# Fitting a nanobody to the protein component of ribonuclease P

The ribonuclease P protein component from Ahrensia poses a mixed chemical problem. At this site, arginine and lysine lie close to oily side chains, while neighbouring loops carry aspartates. A binder has to cover the nonpolar surface without stranding charges or hydrogen-bonding groups away from water.

Target sequence: MMRKRAEFLSARNGVRATAKALRCEAQIVGENRDHPRIGFTVTKKNGNAVKRNRIKRRMRAAIQSAKNLKMRDGNNYVFIAKPNALTVPFVTLQSDIADLIRKSHKRLDVRPAAHNAKPDV

Starting nanobody: QVQLVESGGGSVQAGGSLRLSCAASGYTDDIFAMAWFRQAPGKGDERVAVINTFIGRTNYADSVKGRFTISQDNAKNTVYLQMNSLKPEDTALYYCASESFGPGGKYQTNWGQGTQVTVSS

This is the structural model for those sequences.
Amino acid sequence: MMRKRAEFLSARNGVRATAKALRCEAQIVGENRDHPRIGFTVTKKNGNAVKRNRIKRRMRAAIQSAKNLKMRDGNNYVFIAKPNALTVPFVTLQSDIADLIRKSHKRLDVRPAAHNAKPDV
Amino acid sequence: QVQLVESGGGSVQAGGSLRLSCAASGYTDDIFAMAWFRQAPGKGDERVAVINTFIGRTNYADSVKGRFTISQDNAKNTVYLQMNSLKPEDTALYYCASESFGPGGKYQTNWGQGTQVTVSS
């Protein structure tokens, strides 16, 4: 059922990554999901409603047009606009999204030092 | 504040085809997935198809694989369900749903009213 229990991104359960115009908070939510969940956050710091809606549209278009993003089905990704997200070139948003996904996966794949998994042998 | 309106339901003989449409309106920029569900008399809900509207990833219930195809037209905020080789057991109320992250990154679902599909022997 698509109507699964609500799941929220949390700093305790996820990782953060930063790029030039965007940030990303990513979280593993379950291995039995069949598509990634993707969200945008554009706060009042980015301007009025017209400017915020434009930033959202630019971010959505950047994700849809980027190739080979390799998003994982069991993950949530929330992209957060920095103040300059309205004005940077579109290619910057595209490269930021790709970089943020790569950085997020690297951090999700590396466990905290106190909890690093040891190989069996 | 997303509204979903289904259309294209009706009656058809076994072996026939129908194409359902689901048009989304309102604050659609935050939608990351759309899905088709069905409810047959005396049965629970079944998700028959889902599409991630950012990356185009699709998934199907085993009961409809090879017969049903979900697709999208982002310019119209519309998803379709092409239903081929219909069987009497496909008789159900078909309704669409959307997944989005709302304000504050909160996971949200929205649901349409549904369109009836009846397949006769």

All structures and binding effects here are computational estimates that only experiments could confirm. Each mutant is built on, and compared with, the best design so far, called the template. Numbering is sequential along each chain, with no antibody scheme. Residues belong to the nanobody unless marked as the target's, and CDR1, CDR2 and CDR3 are its binding loops.

## p.Asn52Tyr and p.Arg57Lys

What do p.Asn52Tyr and p.Arg57Lys do to CDR2?

Result: The mutant underperforms badly in silico. In the template, Asn52 hydrogen-bonds to the backbone of target Pro36, and Arg57 forms a salt bridge with target Asp73. The mutant has no reliable predicted placement, so contacts cannot show which mutation is responsible.

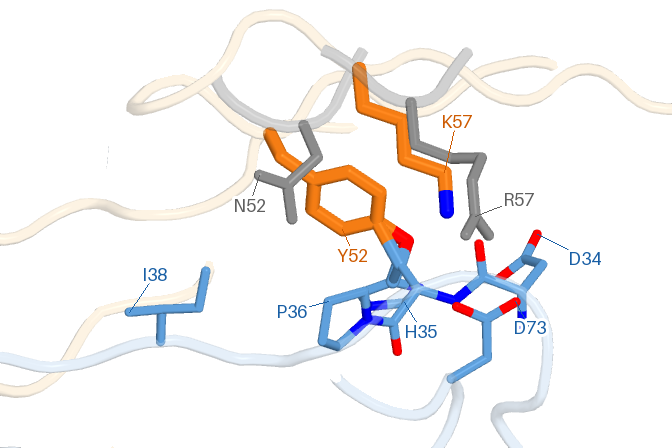
p.Asn52Tyr and p.Arg57Lys near target Pro36 and Asp73, with old side chains gray, new ones orange and target residues blue. Only one of the repeated predictions is pictured each time, with dashes for its possible hydrogen bonds; a bond that most other predictions lack is treated as absent in the text.

## p.Phe54Ile

How does p.Phe54Ile, a smaller hydrophobe in CDR2, compare?

Result: It outperforms the template in silico and replaces it. Both side chains rest against target Ile38, Phe40, Arg60 and Ile63, and Thr53 loses a backbone hydrogen bond to target Gln64. The contacts alone do not explain the gain; a branched chain may simply fit this patch between strand and helix more comfortably.

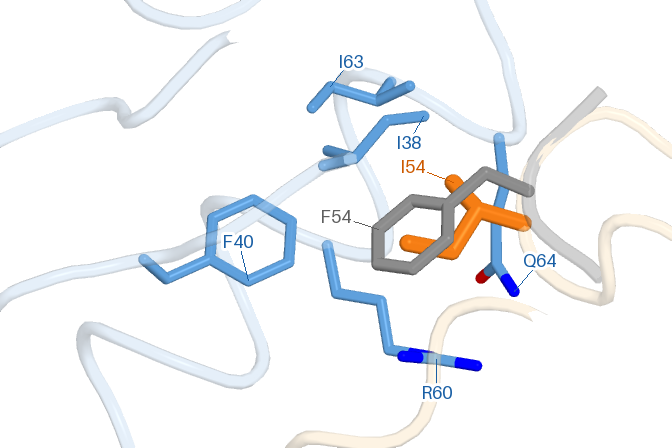
p.Phe54Ile with target Ile38, Phe40, Arg60 and Ile63.

## p.Asp30Glu and p.Phe32Trp

What happens when p.Asp30Glu and p.Phe32Trp enlarge two CDR1 residues?

Result: The pair underperforms in silico. Glu30 keeps the salt bridge to target Lys56, and Trp32 adds target Pro36 to its neighbours His35, Arg37 and Ile38. However, Glu99 loses its hydrogen bond to target His35, perhaps through crowding by the larger ring.

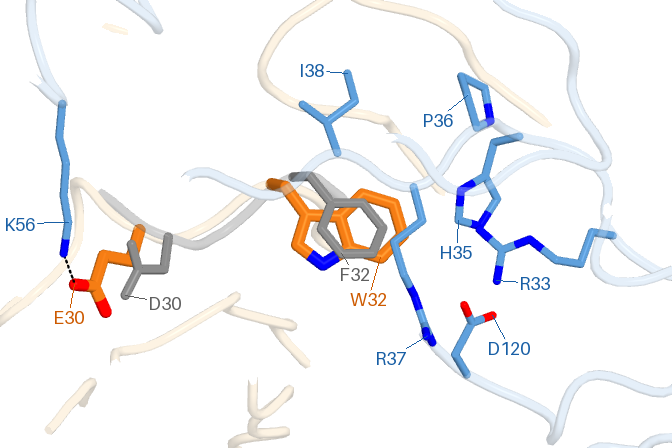
p.Asp30Glu and p.Phe32Trp with target His35, Pro36, Arg37, Ile38 and Lys56.

## p.Arg57Met

Does removing a CDR2 charge with p.Arg57Met matter?

Result: The mutant ties in silico, and the template stays. Methionine trades the salt bridge with target Asp73 for packing against target His35 and Pro36. That bridge appears replaceable, plausibly because exposed ion pairs compete with water.

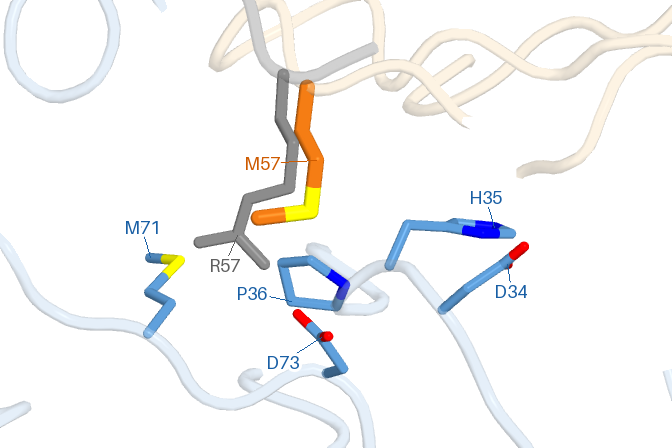
p.Arg57Met with target His35, Pro36 and Asp73.

## p.Phe32Asp and p.Glu99Val

What if p.Phe32Asp and p.Glu99Val move an acid from CDR3 to CDR1?

Result: In silico, the mutant underperforms by a wide margin. The nanobody shifts, and Asp32 pairs with target Arg37 and hydrogen-bonds to the target's Ile38 backbone. Val99 cannot keep glutamate's bonds to target His35 and Arg37. The new polar contacts seem poor compensation for losing both these and an aromatic ring.

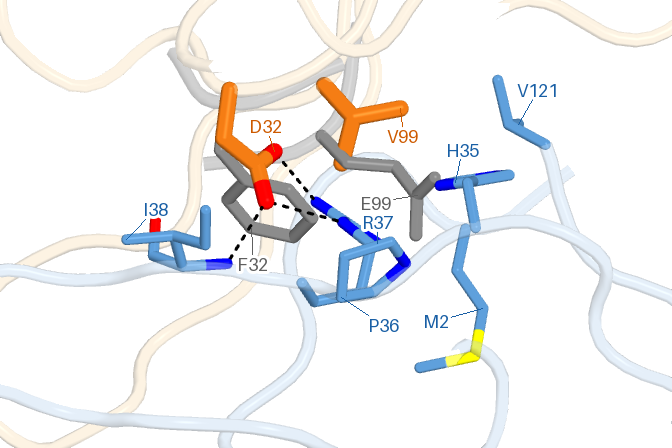
p.Phe32Asp and p.Glu99Val with target His35, Arg37 and Ile38.

## p.Ile54Gln and p.Tyr107Val

How do p.Ile54Gln in CDR2 and p.Tyr107Val in CDR3 fare?

Result: They underperform heavily in silico. Gln54 retains only target Ile38 from isoleucine's patch, while Val107 keeps target Arg37 but loses target Glu7. Ile31 also loses its backbone hydrogen bond to target Arg60. A polar amide probably suits the oily patch poorly, although valine may share the blame.

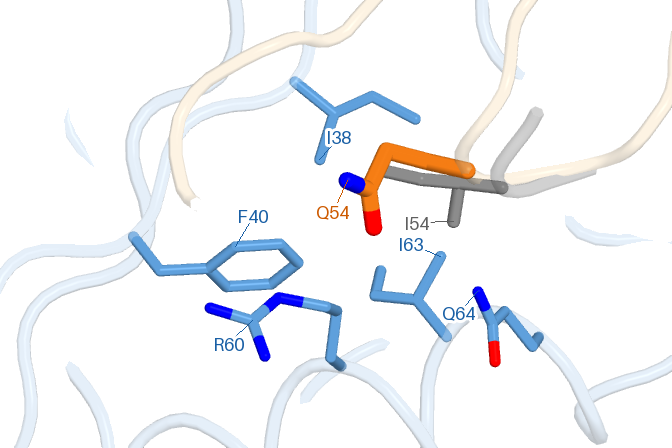
p.Ile54Gln with target Ile38, Phe40, Arg60 and Ile63.

## p.Ile55Leu and p.Tyr107Phe

What follows from p.Ile55Leu in CDR2 and p.Tyr107Phe in CDR3?

Result: This mutant outperforms in silico and becomes the template. In an adjusted pose, Leu55 reaches beyond target Pro36 to Ile38 and Met71. Phe107 leaves target Glu7, keeps Arg37, and gains Ile38, Asn76 and Val78 on the target's strands. Shedding the hydroxyl may let the ring settle there, but neither mutation is tested alone.

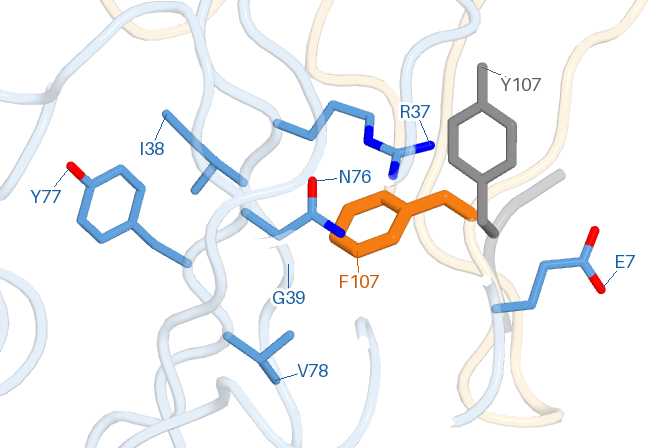
p.Tyr107Phe with target Glu7, Arg37, Ile38, Asn76 and Val78.

## p.Phe32Leu and p.Ala33Val

How does CDR1 respond to p.Phe32Leu and p.Ala33Val?

Result: The mutant underperforms sharply in silico. Leu32 keeps target Ile38 but loses target Arg37, while Val33 presses on target His35, which alanine only grazes. The pose moves, costing hydrogen bonds from the Asp29 backbone to target Arg60 and from Glu99 to target His35. A flat ring may lie better along arginine than leucine does.

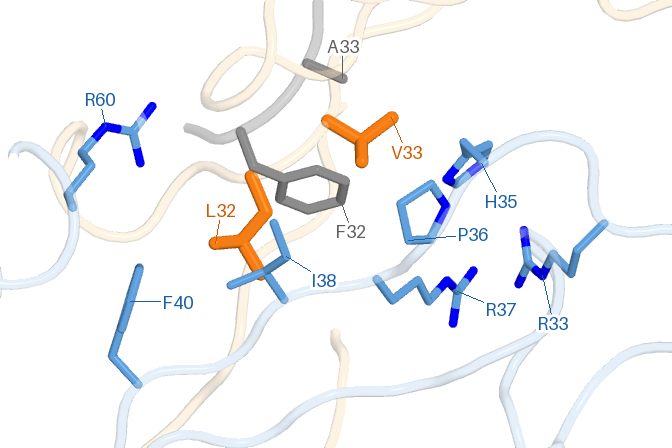
p.Phe32Leu and p.Ala33Val with target His35, Arg37, Ile38 and Arg60.

## p.Val50Thr and p.Phe101Arg

What do the polar substitutions p.Val50Thr in CDR2 and p.Phe101Arg in CDR3 bring?

Result: Performance is about level in silico, so neither is kept. Thr50 turns a glancing contact with target Asp34 into a hydrogen bond. Arg101 still covers target Gly39 and Val78, and swaps packing on target Phe40 for hydrogen bonds to its backbone and to target Thr41. The cost of shedding water may offset the new bonds.

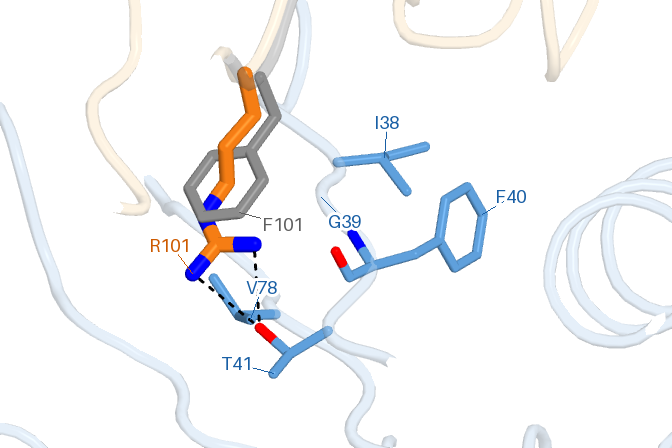
p.Phe101Arg with target Gly39, Phe40, Thr41 and Val78.

## p.Phe32Glu and p.Leu55Trp

What is the effect of p.Phe32Glu in CDR1 with p.Leu55Trp in CDR2?

Result: The combination underperforms severely in silico. No dependable complex emerges to compare with the template, where Phe32 lies on target Arg37 and Ile38, and Leu55 on target Pro36, Ile38 and Met71. Either the added charge or the added bulk could be responsible.

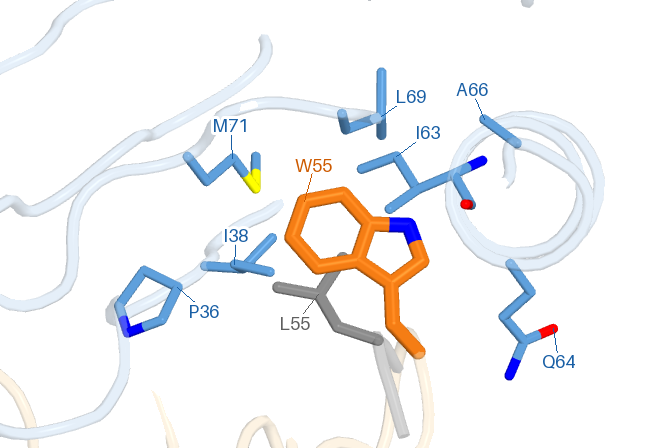
p.Leu55Trp laid onto the template's pose, with target Pro36, Ile38 and Met71.

## p.Ile54Phe and p.Phe101Gly

What if p.Ile54Phe restores a CDR2 ring while p.Phe101Gly removes one from CDR3?

Result: In silico, the mutant greatly underperforms. Phe54 keeps isoleucine's partners and adds target Gln64, but Leu55 loses target Ile38. Gly101 gives up packing on target Gly39, Phe40 and Val78, leaving only faint contact. Uncovering this strand surface probably compounds the earlier disadvantage of Phe54.

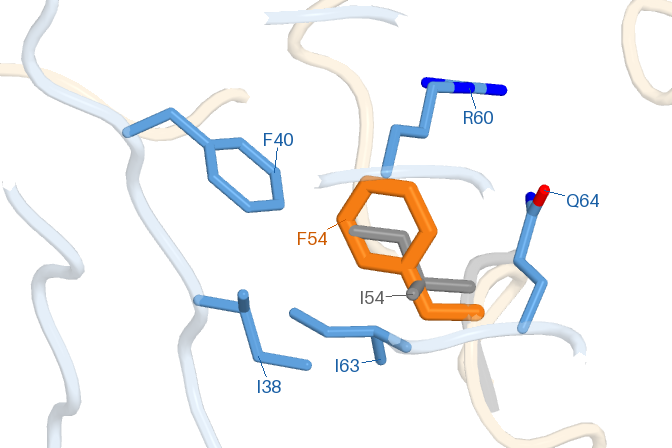
p.Ile54Phe with target Ile38, Phe40, Arg60, Ile63 and Gln64.

## p.Leu55Tyr and p.Phe107Met

How does moving an aromatic from CDR3 to CDR2, through p.Leu55Tyr and p.Phe107Met, play out?

Result: The mutant underperforms by a large margin in silico. As the pose shifts, Tyr55 hydrogen-bonds to the backbone of target Lys70 and Met71 but leaves target Ile38. Met107 keeps only target Arg37. Both positions thus lose target Ile38, which may outweigh the added hydrogen bonds.

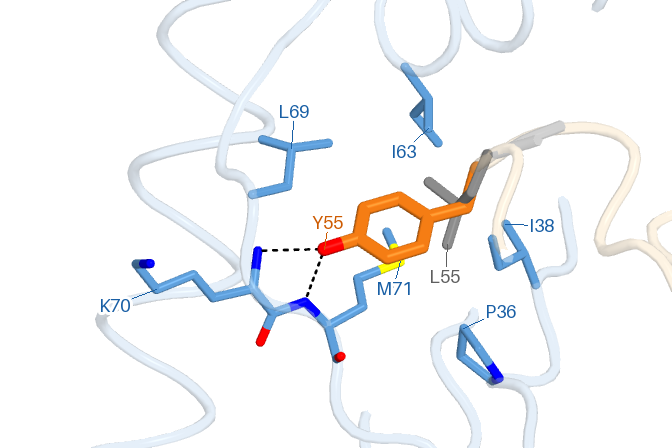
p.Leu55Tyr with target Pro36, Ile38, Lys70 and Met71.

## p.Leu55Ile and p.Phe107His

Where do p.Leu55Ile, the starting CDR2 residue, and p.Phe107His in CDR3 lead?

Result: The template stays, as this pair underperforms in silico. The nanobody repositions, with Ile55 touching only target Pro36 and His107 only target Arg37. Phe101 also slides from target Phe40 and Val78 toward Arg37 and Ile38. Reduced hydrophobic coverage is a plausible cause.

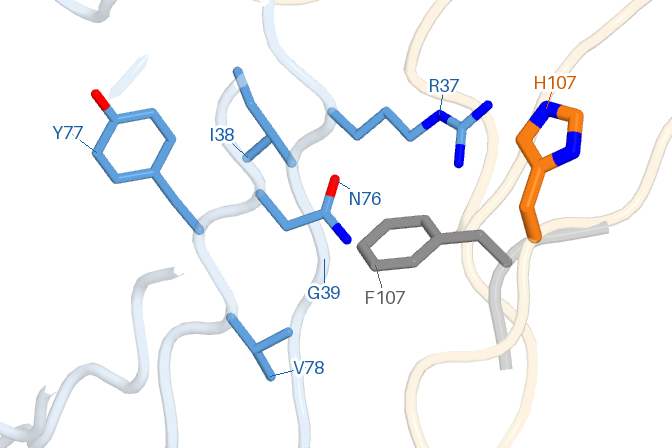
p.Phe107His with target Arg37, Ile38, Asn76 and Val78.

## p.Phe32Tyr and p.Thr109Ser

What difference do p.Phe32Tyr in CDR1 and p.Thr109Ser in CDR3 make?

Result: The mutant roughly matches the template in silico and is set aside. Tyr32 preserves ring packing on target Arg37 and Ile38 and adds target His35, while neither residue at 109 makes steady contact. Position 32 appears to have room for a hydroxyl.

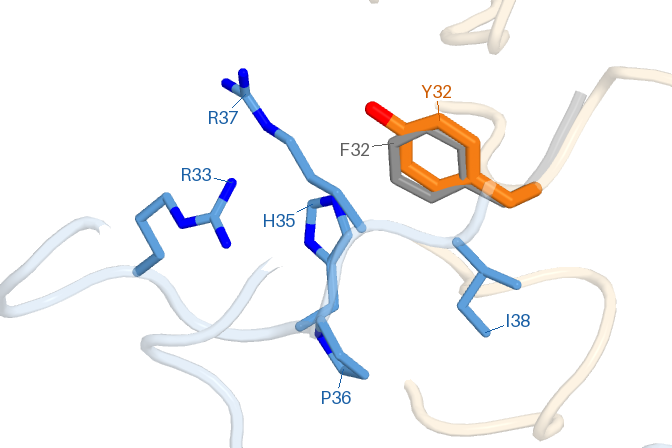
p.Phe32Tyr with target His35, Arg37 and Ile38.

## p.Thr109Tyr

What does a larger CDR3 side chain, p.Thr109Tyr, do?

Result: There is no clear change in silico, and the template stands. The pose shifts, but tyrosine merely brushes target Arg33 and Arg37, where threonine has no steady partner. This position seems too peripheral to matter much.

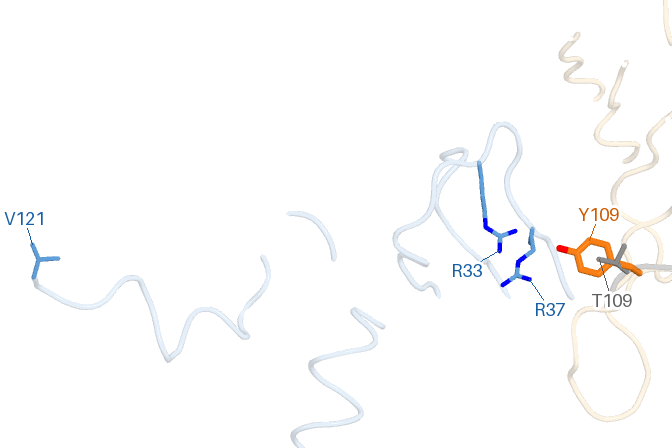
p.Thr109Tyr with target Arg33 and Arg37.

## p.Asn59Ile and p.Phe107Ile

How do two isoleucines, p.Asn59Ile in CDR2 and p.Phe107Ile in CDR3, compare?

Result: They draw level in silico and are not carried forward. Ile59 loses a hydrogen bond to the target's Asp34 backbone but adds packing on target His35. Ile107 retains only target Arg37. In the altered pose, Phe101 picks up target Arg37 and Ile38, and the Ile54 backbone bonds to target Gln64, so gains elsewhere may offset losing the ring.

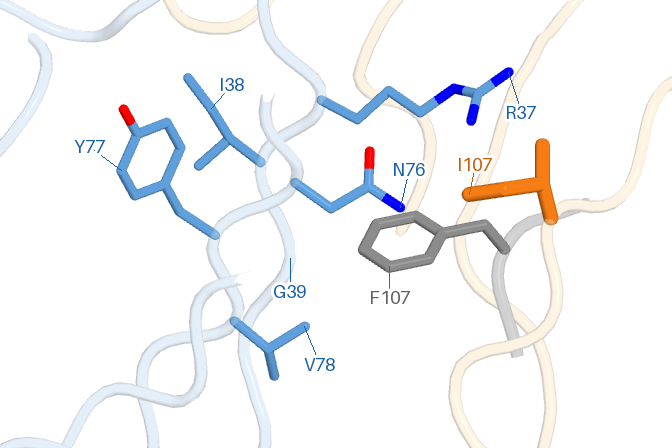
p.Phe107Ile with target Arg37, Ile38, Asn76 and Val78.

## p.Asn52His and p.Phe101His

What about two histidines, p.Asn52His in CDR2 and p.Phe101His in CDR3?

Result: The mutant outperforms in silico and takes over as template. His52 keeps the hydrogen bond to the target's Pro36 backbone and adds packing on target His35, Pro36 and Ile38. His101 holds target Gly39 and Val78 but releases Phe40. With the pose adjusted, Asn59 gains a hydrogen bond to target Asp34. A compact ring that both packs and bonds may suit position 52, though the mutations cannot be credited separately.

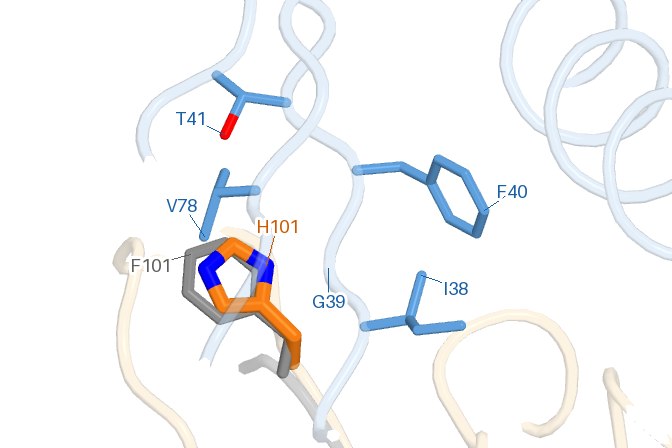
p.Phe101His with target Gly39, Phe40 and Val78.

## p.Thr53Pro

How does CDR2 respond to the rigid p.Thr53Pro?

Result: This single mutation underperforms dramatically in silico. Proline cannot make threonine's hydrogen bond to target Arg60 and only skims target Gln64. The pose changes, and CDR1 suffers too: Asp29 loses its salt bridge to target Arg57, Ile31 its backbone bond to target Arg60, and Phe32 its contact with target Ile38. Both the missing hydroxyl and the constrained backbone may contribute.

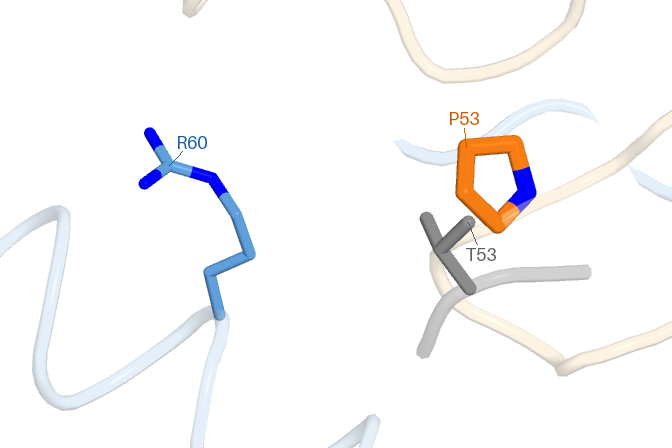
p.Thr53Pro with target Arg60.

## The best design

The best design carries p.Asn52His, p.Phe54Ile, p.Ile55Leu, p.Phe101His and p.Tyr107Phe. It far outperforms the starting nanobody in silico, and its interface is confidently predicted.

Final sequence: QVQLVESGGGSVQAGGSLRLSCAASGYTDDIFAMAWFRQAPGKGDERVAVIHTILGRTNYADSVKGRFTISQDNAKNTVYLQMNSLKPEDTALYYCASESHGPGGKFQTNWGQGTQVTVSS

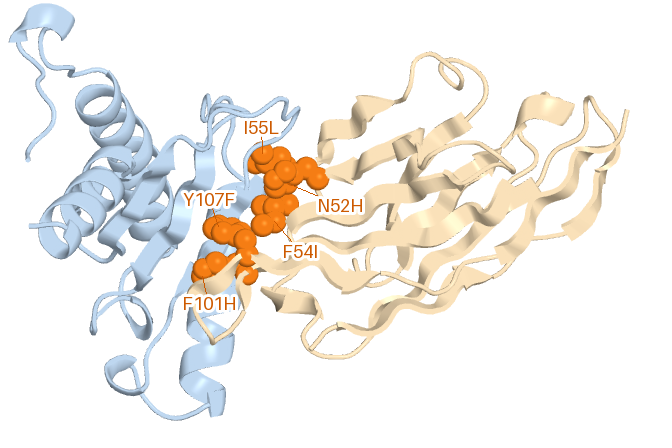
The final complex, with the target pale blue, the binder pale orange and side chains that differ from the start as orange spheres.

## What this target wants from a binder

The predictions favor close packing around target Ile38, which positions 32, 52, 54, 55 and 107 all touch. Isoleucine is the preferred residue tried at 54. Phenylalanine or tyrosine suits 32, and the leading designs pair Leu55 with Phe107, although Ile107 is tolerated alongside Ile59. Histidines at 52 and 101 are favored together, with 101 apparently needing a side chain large enough to cover the strands, even a polar one.

Around this core, the modelled interface uses Asp29 and Asp30 against target Arg57 and Lys56, while Thr53 and the CDR1 backbone hold target Arg60. Arg47 and Asn59 meet target Asp34, and Glu99 bonds to target His35. The nanobody's positions 57 and 109 appear more forgiving.

The predictions argue most directly against proline at 53. With less certainty, since these come in pairs, they disfavor acids, leucine or tryptophan at 32, tyrosine at 52, glutamine at 54, large aromatics at 55 and glycine at 101. Overall, they favor preserving the hydrophobic core over trading it for extra hydrogen bonds.